Side-chain swaps in an antibody Fv against the gkaA carrier domain

The target was the carrier domain of the hybrid PKS-NRPS synthetase gkaA from Penicillium citrinum.

Target sequence: FSLTPTEDKLARVWDSILPLQSQGLHTLTSASDFFQVGGNSMLLIDLRNAVRREFDIDIPLLRLFEHSSISAMASLITPAS

Starting Fv, numbered sequentially along each chain: VH: QVQLLESGAELARPGASVKLSCKASGYTITYSDMQWVRQRPGQGLEWIGAIFVVIDAARYSQKFKGKATLTADTSSSTASMQLSSLASEDSAVYYCARINYRDDYWGQGTSVTVSS VL: DIQMTQSPSSLSASLGGKVTITCKANQDIYYNVAWYQHKPGKGPRLLIYYTSNLESGISSRFSGSGSGRDYSFSISNLEPEDAATYYCLQNTNTLKTFGGGTKLEIK

Modelled complex:
Amino acid sequence: FSLTPTEDKLARVWDSILPLQSQGLHTLTSASDFFQVGGNSMLLIDLRNAVRREFDIDIPLLRLFEHSSISAMASLITPAS
Amino acid sequence: QVQLLESGAELARPGASVKLSCKASGYTITYSDMQWVRQRPGQGLEWIGAIFVVIDAARYSQKFKGKATLTADTSSSTASMQLSSLASEDSAVYYCARINYRDDYWGQGTSVTVSS
Amino acid sequence: DIQMTQSPSSLSASLGGKVTITCKANQDIYYNVAWYQHKPGKGPRLLIYYTSNLESGISSRFSGSGSGRDYSFSISNLEPEDAATYYCLQNTNTLKTFGGGTKLEIK
Repeated sequence: FSLTPTEDKLARVWDSILPLQSQGLHTLTSASDFFQVGGNSMLLIDLRNAVRREFDIDIPLLRLFEHSSISAMASLITPAS
Repeated sequence: QVQLLESGAELARPGASVKLSCKASGYTITYSDMQWVRQRPGQGLEWIGAIFVVIDAARYSQKFKGKATLTADTSSSTASMQLSSLASEDSAVYYCARINYRDDYWGQGTSVTVSS
Repeated sequence: DIQMTQSPSSLSASLGGKVTITCKANQDIYYNVAWYQHKPGKGPRLLIYYTSNLESGISSRFSGSGSGRDYSFSISNLEPEDAATYYCLQNTNTLKTFGGGTKLEIK
């Protein structure tokens, strides 16, 4: 499956944040969940900062927490309207 | 050094509520999750839920939705769990824990006994 | 909720022997398995994190392996203090799940 451009860029942001112990052994898909692939609430702070830097949008921590898959989080960045 | 100190043993009647507390020291709870786990006599460990303090949100295992309510007070470095509508199957030892991918810290456990 | 099926539920083994305990998840958990030792009157103790990483201060007699949904934990050269109940934990999301536990007795 191919990611959308937003999803692809977001997956690269996740890869830059996830701990080395996650071993990079999993390929992120649109269904991948931040907390299933080595994320935690401390890393969510880093994620919010990276999303702000890379996408020029500031998404509150609670929204990122509630929309924690690649596809759901990407829709916060570029919502379908 | 990190310590999690849990409140003392509780004795309750069926249908009552209790509030267990867990005071953290040696770190800032704002940037951490607090987990709650129980063990009934002769049973295994059951994960109850977590309070995600920086987000001000809690998540619960399906079994404990409506049973447990998790909160945290950053000014006192205290996480709390309220257990409602207590029944005999809620008699257990309850732990608070900081579970990350490593470097766990666990409270000493709080005994809750529900009896007539 | 992710289910973790731990086997066996109990074991007896001799000093100096080796035991292996398994956990199977009902979905991929991406190496996010931890293994805990729990003794009566004490809190659980983390032994292994991220499938195979030994926690600081834990003997190298403990080891873990696995991928996908299937994970294993072993204790070699069994000692009397290894008598305990052992649990796997999946921690891949905001919801965590313990396996049912394995009670290990040393004969």

Every structure and every effect on binding described here was a computational prediction, not a measurement.

1. Once VH V54W and VL N91V were introduced, binding was expected to decrease relative to the starting design, which served as the first baseline. The swaps put a bulky ring into CDR-H2 and removed a polar amide from CDR-L3. Neither design could be placed reliably on the target, so contacts could not explain the decline.

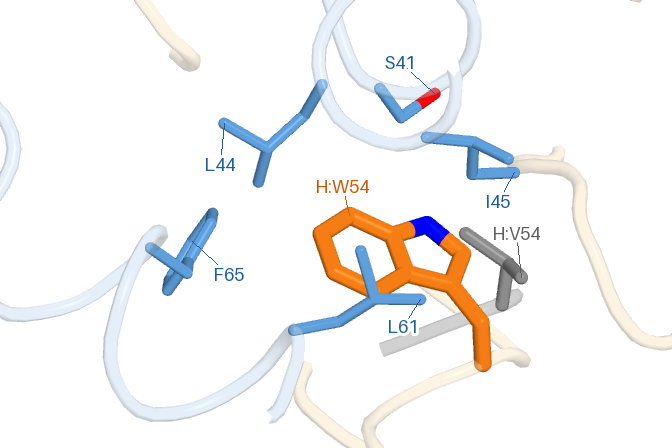
VH V54W near target Ser41, Leu44, Ile45, Leu61 and Phe65, with the old side chain gray, the new one orange and target residues blue. Dashes in these pictures mark polar contacts in a single prediction; only those that persist from model to model count as bonds in the text.

2. The next candidate combined VH V54I, VL Y50V and VL T92L, and its predicted affinity was lowered. All three new side chains were aliphatic, and CDR-L2 and CDR-L3 each gave up a hydroxyl. The binding mode remained uncertain, and no single swap could be blamed.

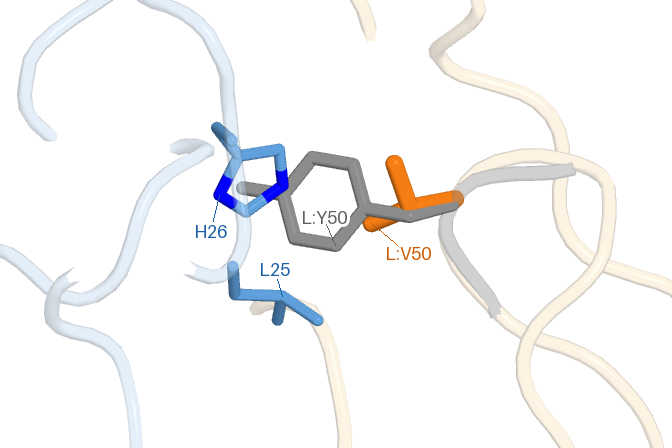
VL Y50V near target Leu25 and His26, with the old binder laid onto the new pose.

3. VH Y101R made predicted binding weaker. A flexible, positively charged side chain replaced an aromatic one in CDR-H3. Without a dependable pose, it was unclear whether the lost ring or the added charge mattered.

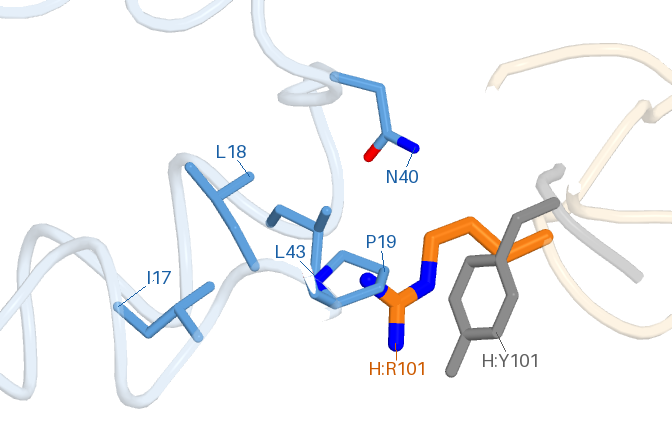
VH Y101R near target Ile17, Leu18, Pro19, Asn40 and Leu43, with the old binder laid onto the new pose.

4. When VL T92S was introduced, the computed verdict for binding was essentially no change. Trimming a methyl group from this CDR-L3 residue kept its hydroxyl and left the pose unresolved. The swap was not retained.

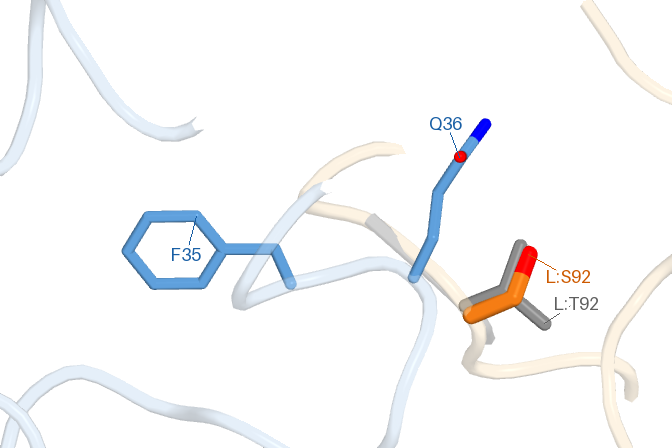
VL T92S beside target Phe35 and Gln36.

5. A single swap was made, VL N93D, and the predicted outcome was a decline. Aspartate resembles asparagine in shape, so the added negative charge in CDR-L3 was a possible cause, although there were no trustworthy contacts to support that idea.

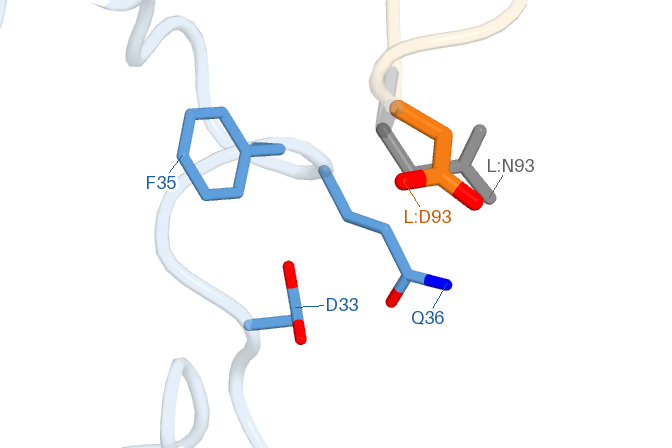
VL N93D beside target Asp33, Phe35 and Gln36.

6. With VH R59H, VL Y31I and VL Y50F, the binder was predicted to hold the target less firmly. The swaps shortened a basic side chain in CDR-H2, removed a ring from CDR-L1 and took a hydroxyl from CDR-L2. Their effects could not be separated, and the Fv still had no settled placement.

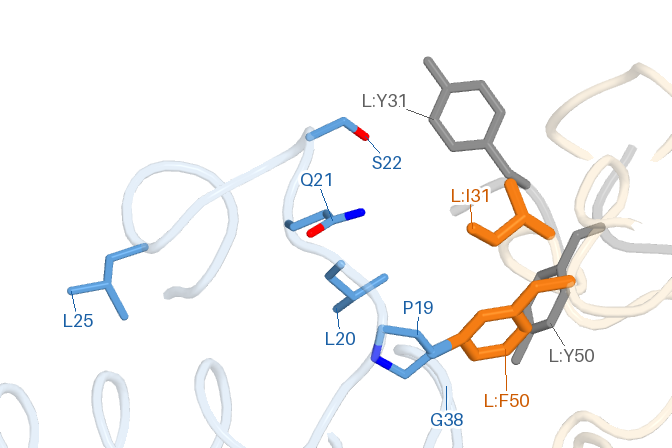
VL Y50F and Y31I near target Pro19, Leu20, Gln21, Ser22, Leu25 and Gly38.

7. Once VH Y31F, VH I55Q and VL S52W were combined, binding was expected to decrease. CDR-H1 lost a hydroxyl, CDR-H2 became more polar and CDR-L2 gained bulk. The complex was again too uncertain to interpret, and the starting design remained the baseline.

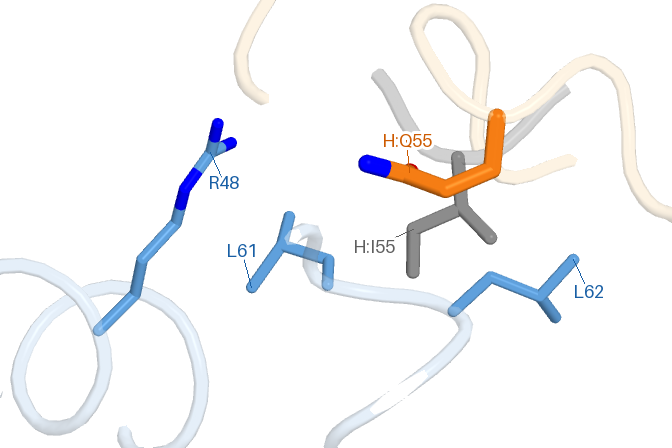
VH I55Q near target Arg48, Leu61 and Leu62, with the old binder laid onto the new pose.

8. The next candidate carried VH A57I, and its predicted affinity was raised. The Fv now adopted a credible pose, with VH Ile57 in CDR-H2 resting against Phe65 on a target helix. Isoleucine offers more nonpolar surface than alanine, and covering the aromatic ring probably helped to anchor the loop. This candidate became the baseline.

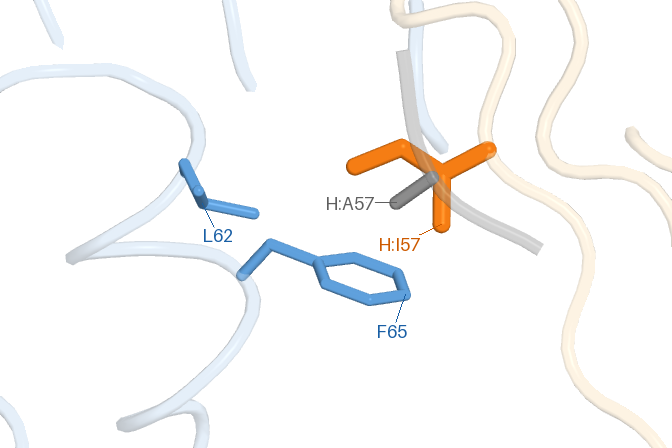
VH A57I beside target Leu62 and Phe65.

9. VL I29L, Y30L and N32G together made predicted binding much stronger. Within CDR-L1, position 29 had no persistent target contact before or after. VL Tyr30 had touched target Ala31, whereas Leu30 reached both Ala31 and Ser32 on that target loop. VL Gly32 gave up the contact that asparagine had made with target Gln36. The pose also shifted: VL Tyr31 gained hydrogen bonds to target Ser32 and the Thr27 backbone, VH Ile55 met target Leu44, and VH Tyr101 left target Val37. Smaller neighbours may have let VL Tyr31 settle against the target, but no swap could be credited alone. All three entered the baseline.

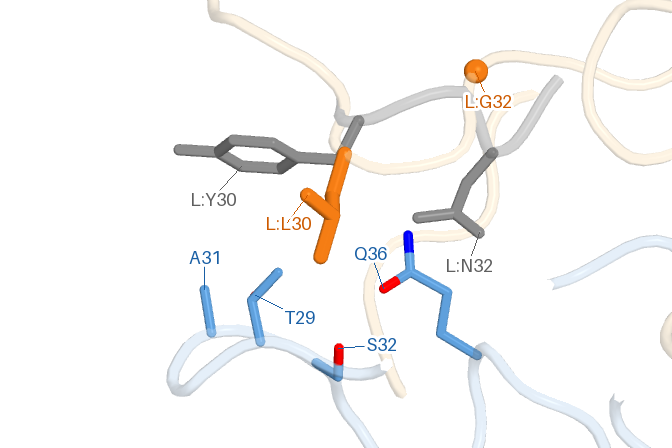
VL Y30L and N32G near target Thr29, Ala31, Ser32 and Gln36, with the old binder laid onto the new pose.

10. When VH R59G was introduced, the computed verdict was severe impairment. VH Arg59 in CDR-H2 had lain against target Phe65, and with glycine the complex lost its defined pose. Arginine's long side chain can cover an aromatic ring, so the loss may have reflected missing packing, a looser backbone or both. The baseline stood.

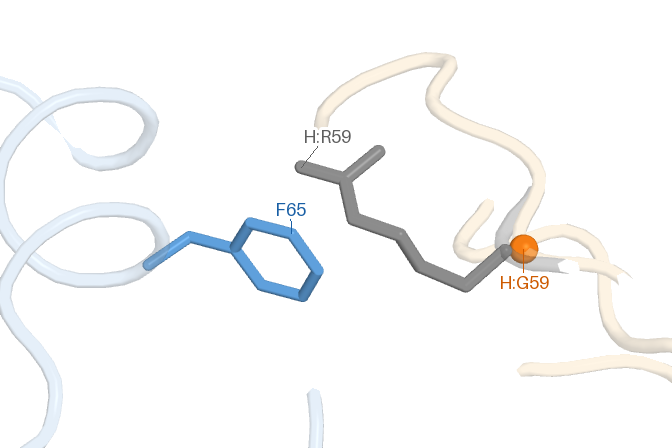
VH R59G beside target Phe65.

11. Three swaps were made, VL Y49W, Y50G and N53H, and the predicted outcome was a steep decline. VL Tyr50 in CDR-L2 had contacted target Leu25 and hydrogen-bonded to the target Gln36 backbone, and glycine did neither. The framework residue VL Trp49 picked up a contact with target Leu25, while VL position 53 had no lasting contact in either form. Elsewhere, VH Tyr101 gained target Gln36, but VH Val53, VH Ile55 and VL Leu30 lost their links to target Ser41, Leu44 and Ser32, respectively. The new packing apparently could not repay these losses.

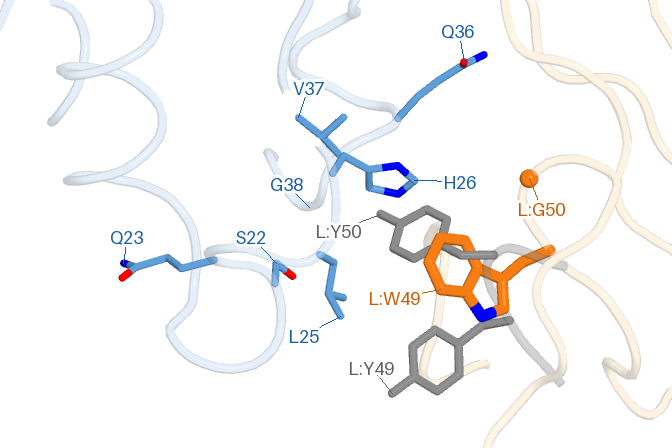
VL Y50G and Y49W near target Ser22, Gln23, Leu25 and Gln36.

12. With VH F52W, the binder was predicted to hold the target far less firmly. VH Phe52 in CDR-H2 had touched both target Phe35 and Phe65, whereas tryptophan kept only Phe65. The hydrogen bonds from VH Asp33 and the VH Val53 backbone to target Ser41 also disappeared. VH Ile57 gained target Leu62, and VH Tyr101 gained target Gln36 and a hydrogen bond to the target Phe35 backbone. The larger ring probably fitted this aromatic patch poorly and displaced the nearby polar contacts.

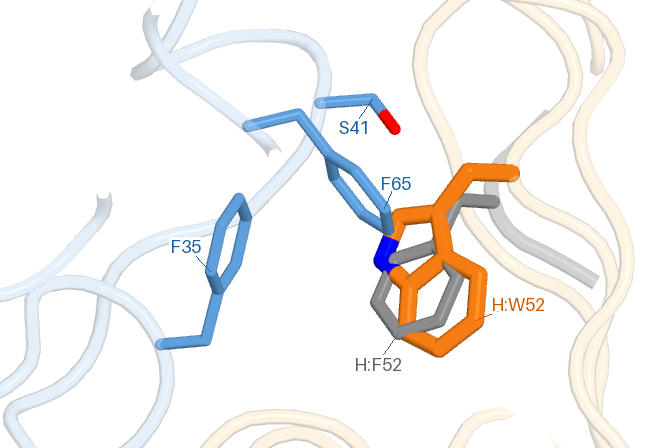
VH F52W among target Phe35, Ser41 and Phe65.

13. The next candidate joined VH F52W to VH Y101N and VL Y31R, and its predicted affinity was sharply lowered. In the baseline, VH Phe52 had bridged target Phe35 and Phe65, and VH Tyr101 had covered target Gly38. VL Tyr31 had lain along target Ser32, Gln36 and Val37 while hydrogen-bonding to target Thr27 and Ser32. No reliable pose survived. Because VH F52W had been very costly alone, the effects of the other swaps remained unknown.

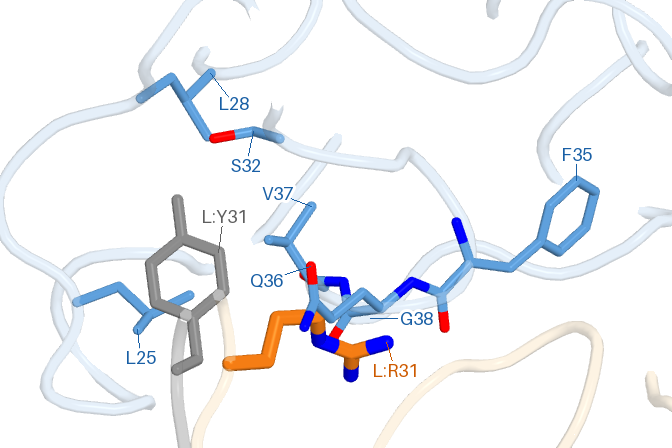
VL Y31R near target Leu25, Ser32, Gln36 and Val37, with the variant laid onto the earlier design's pose.

14. Once VH I99T and VL T94L were introduced, binding was expected to increase. VH position 99 in CDR-H3 made no consistent target contact with either residue. In CDR-L3, VL Leu94 touched target Phe35 and Phe65, as threonine had, while VL Asn93 lost its contact with target Asp33. A larger, wholly nonpolar side chain plausibly suited those rings better, although the contact partners were unchanged and an indirect effect of the VH swap was possible. Both swaps joined the baseline.

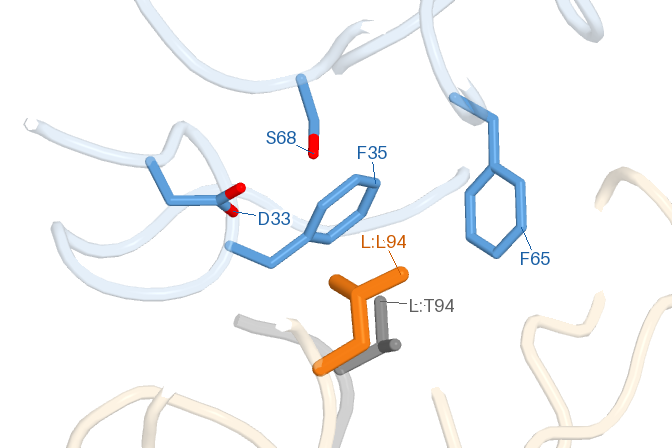
VL T94L near target Asp33, Phe35, Phe65 and Ser68.

15. VL Y50L made predicted binding much weaker. VL Tyr50 had rested on target Leu25 and hydrogen-bonded to target Gln23 and the Gln36 backbone, whereas leucine only grazed target His26, Gln36 and Val37. VH Tyr101 traded target Gln23 for Val37, VH Ile55 lost target Leu44, and VL Leu30 lost target Ser32. This isolated swap suggested that the site needed tyrosine's combination of ring and hydroxyl. The earlier valine, phenylalanine and glycine candidates were consistent with that reading, though each had carried other swaps.

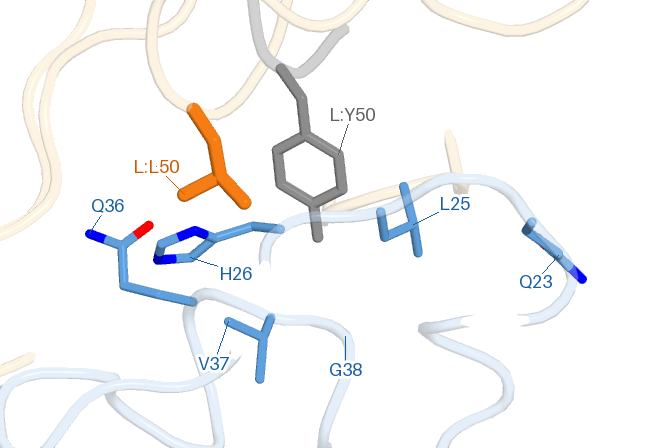
VL Y50L near target Gln23, Leu25, His26, Gln36 and Val37.

16. When VH D33H and VL Y49H were introduced, the computed verdict was a large impairment. VH Asp33 in CDR-H1 had sat against target Ser41, hydrogen-bonding to its backbone and side chain, while VL Tyr49 in the framework had merely brushed target Ser22 and Gln23. The candidate could not be placed with confidence. Losing the compact carboxylate, a good hydrogen-bond acceptor, seemed the likelier cause, but neither swap was tested alone. The baseline was kept.

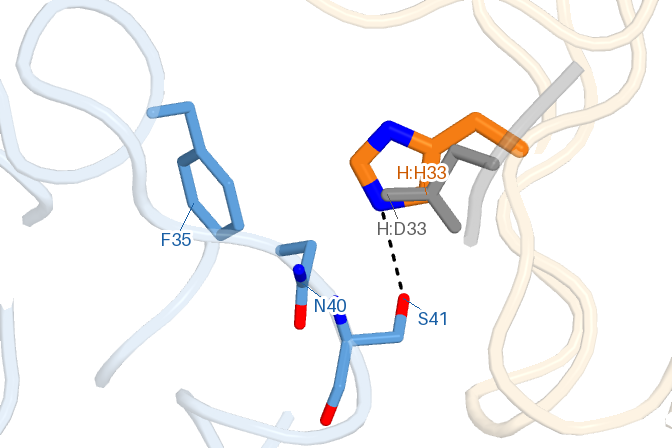
VH D33H beside target Phe35, Asn40 and Ser41.

The best design overall was candidate 14, which carried VH A57I and I99T together with VL I29L, Y30L, N32G and T94L. It had a confidently modelled interface and was predicted to bind far better than the starting Fv.

Final sequence: VH: QVQLLESGAELARPGASVKLSCKASGYTITYSDMQWVRQRPGQGLEWIGAIFVVIDIARYSQKFKGKATLTADTSSSTASMQLSSLASEDSAVYYCARTNYRDDYWGQGTSVTVSS VL: DIQMTQSPSSLSASLGGKVTITCKANQDLLYGVAWYQHKPGKGPRLLIYYTSNLESGISSRFSGSGSGRDYSFSISNLEPEDAATYYCLQNTNLLKTFGGGTKLEIK

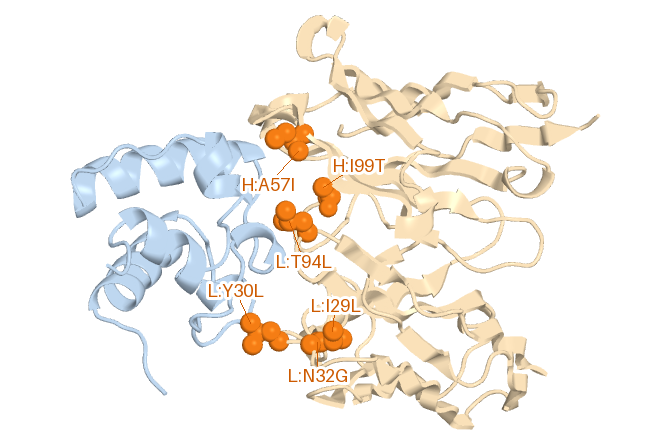
The whole final complex, with the target pale blue, the binder pale orange and the side chains that differ from the start shown as orange spheres.

The predictions favored a binder that covered target Phe35 and Phe65 with well-fitted nonpolar surface. VH Phe52 and VL Leu94 touched both rings, while VH Ile55, Ile57 and the long side chain of VH Arg59 gathered around Phe65. Isoleucine at VH 57 was the only gain traced to a single swap. Leucine at VL 94 and the smaller VL Leu30 and Gly32 were favored as parts of combinations.

Around that patch, the predictions favored specific polar partners. Target Ser41 was held by aspartate at VH 33 and the backbone of VH Val53 and Val54, with VH Tyr31 engaging target Asn40 and Met42 nearby. Tyrosines at VL 31 and VL 50 supplied both packing and hydrogen bonds along the target stretch from Gln23 to Val37. The clearest things to avoid were tryptophan at VH 52, glycine at VH 59 and leucine at VL 50. On less direct evidence, the predictions also favored leaving VH Asp33, VH Tyr101 and VL Tyr31 in place.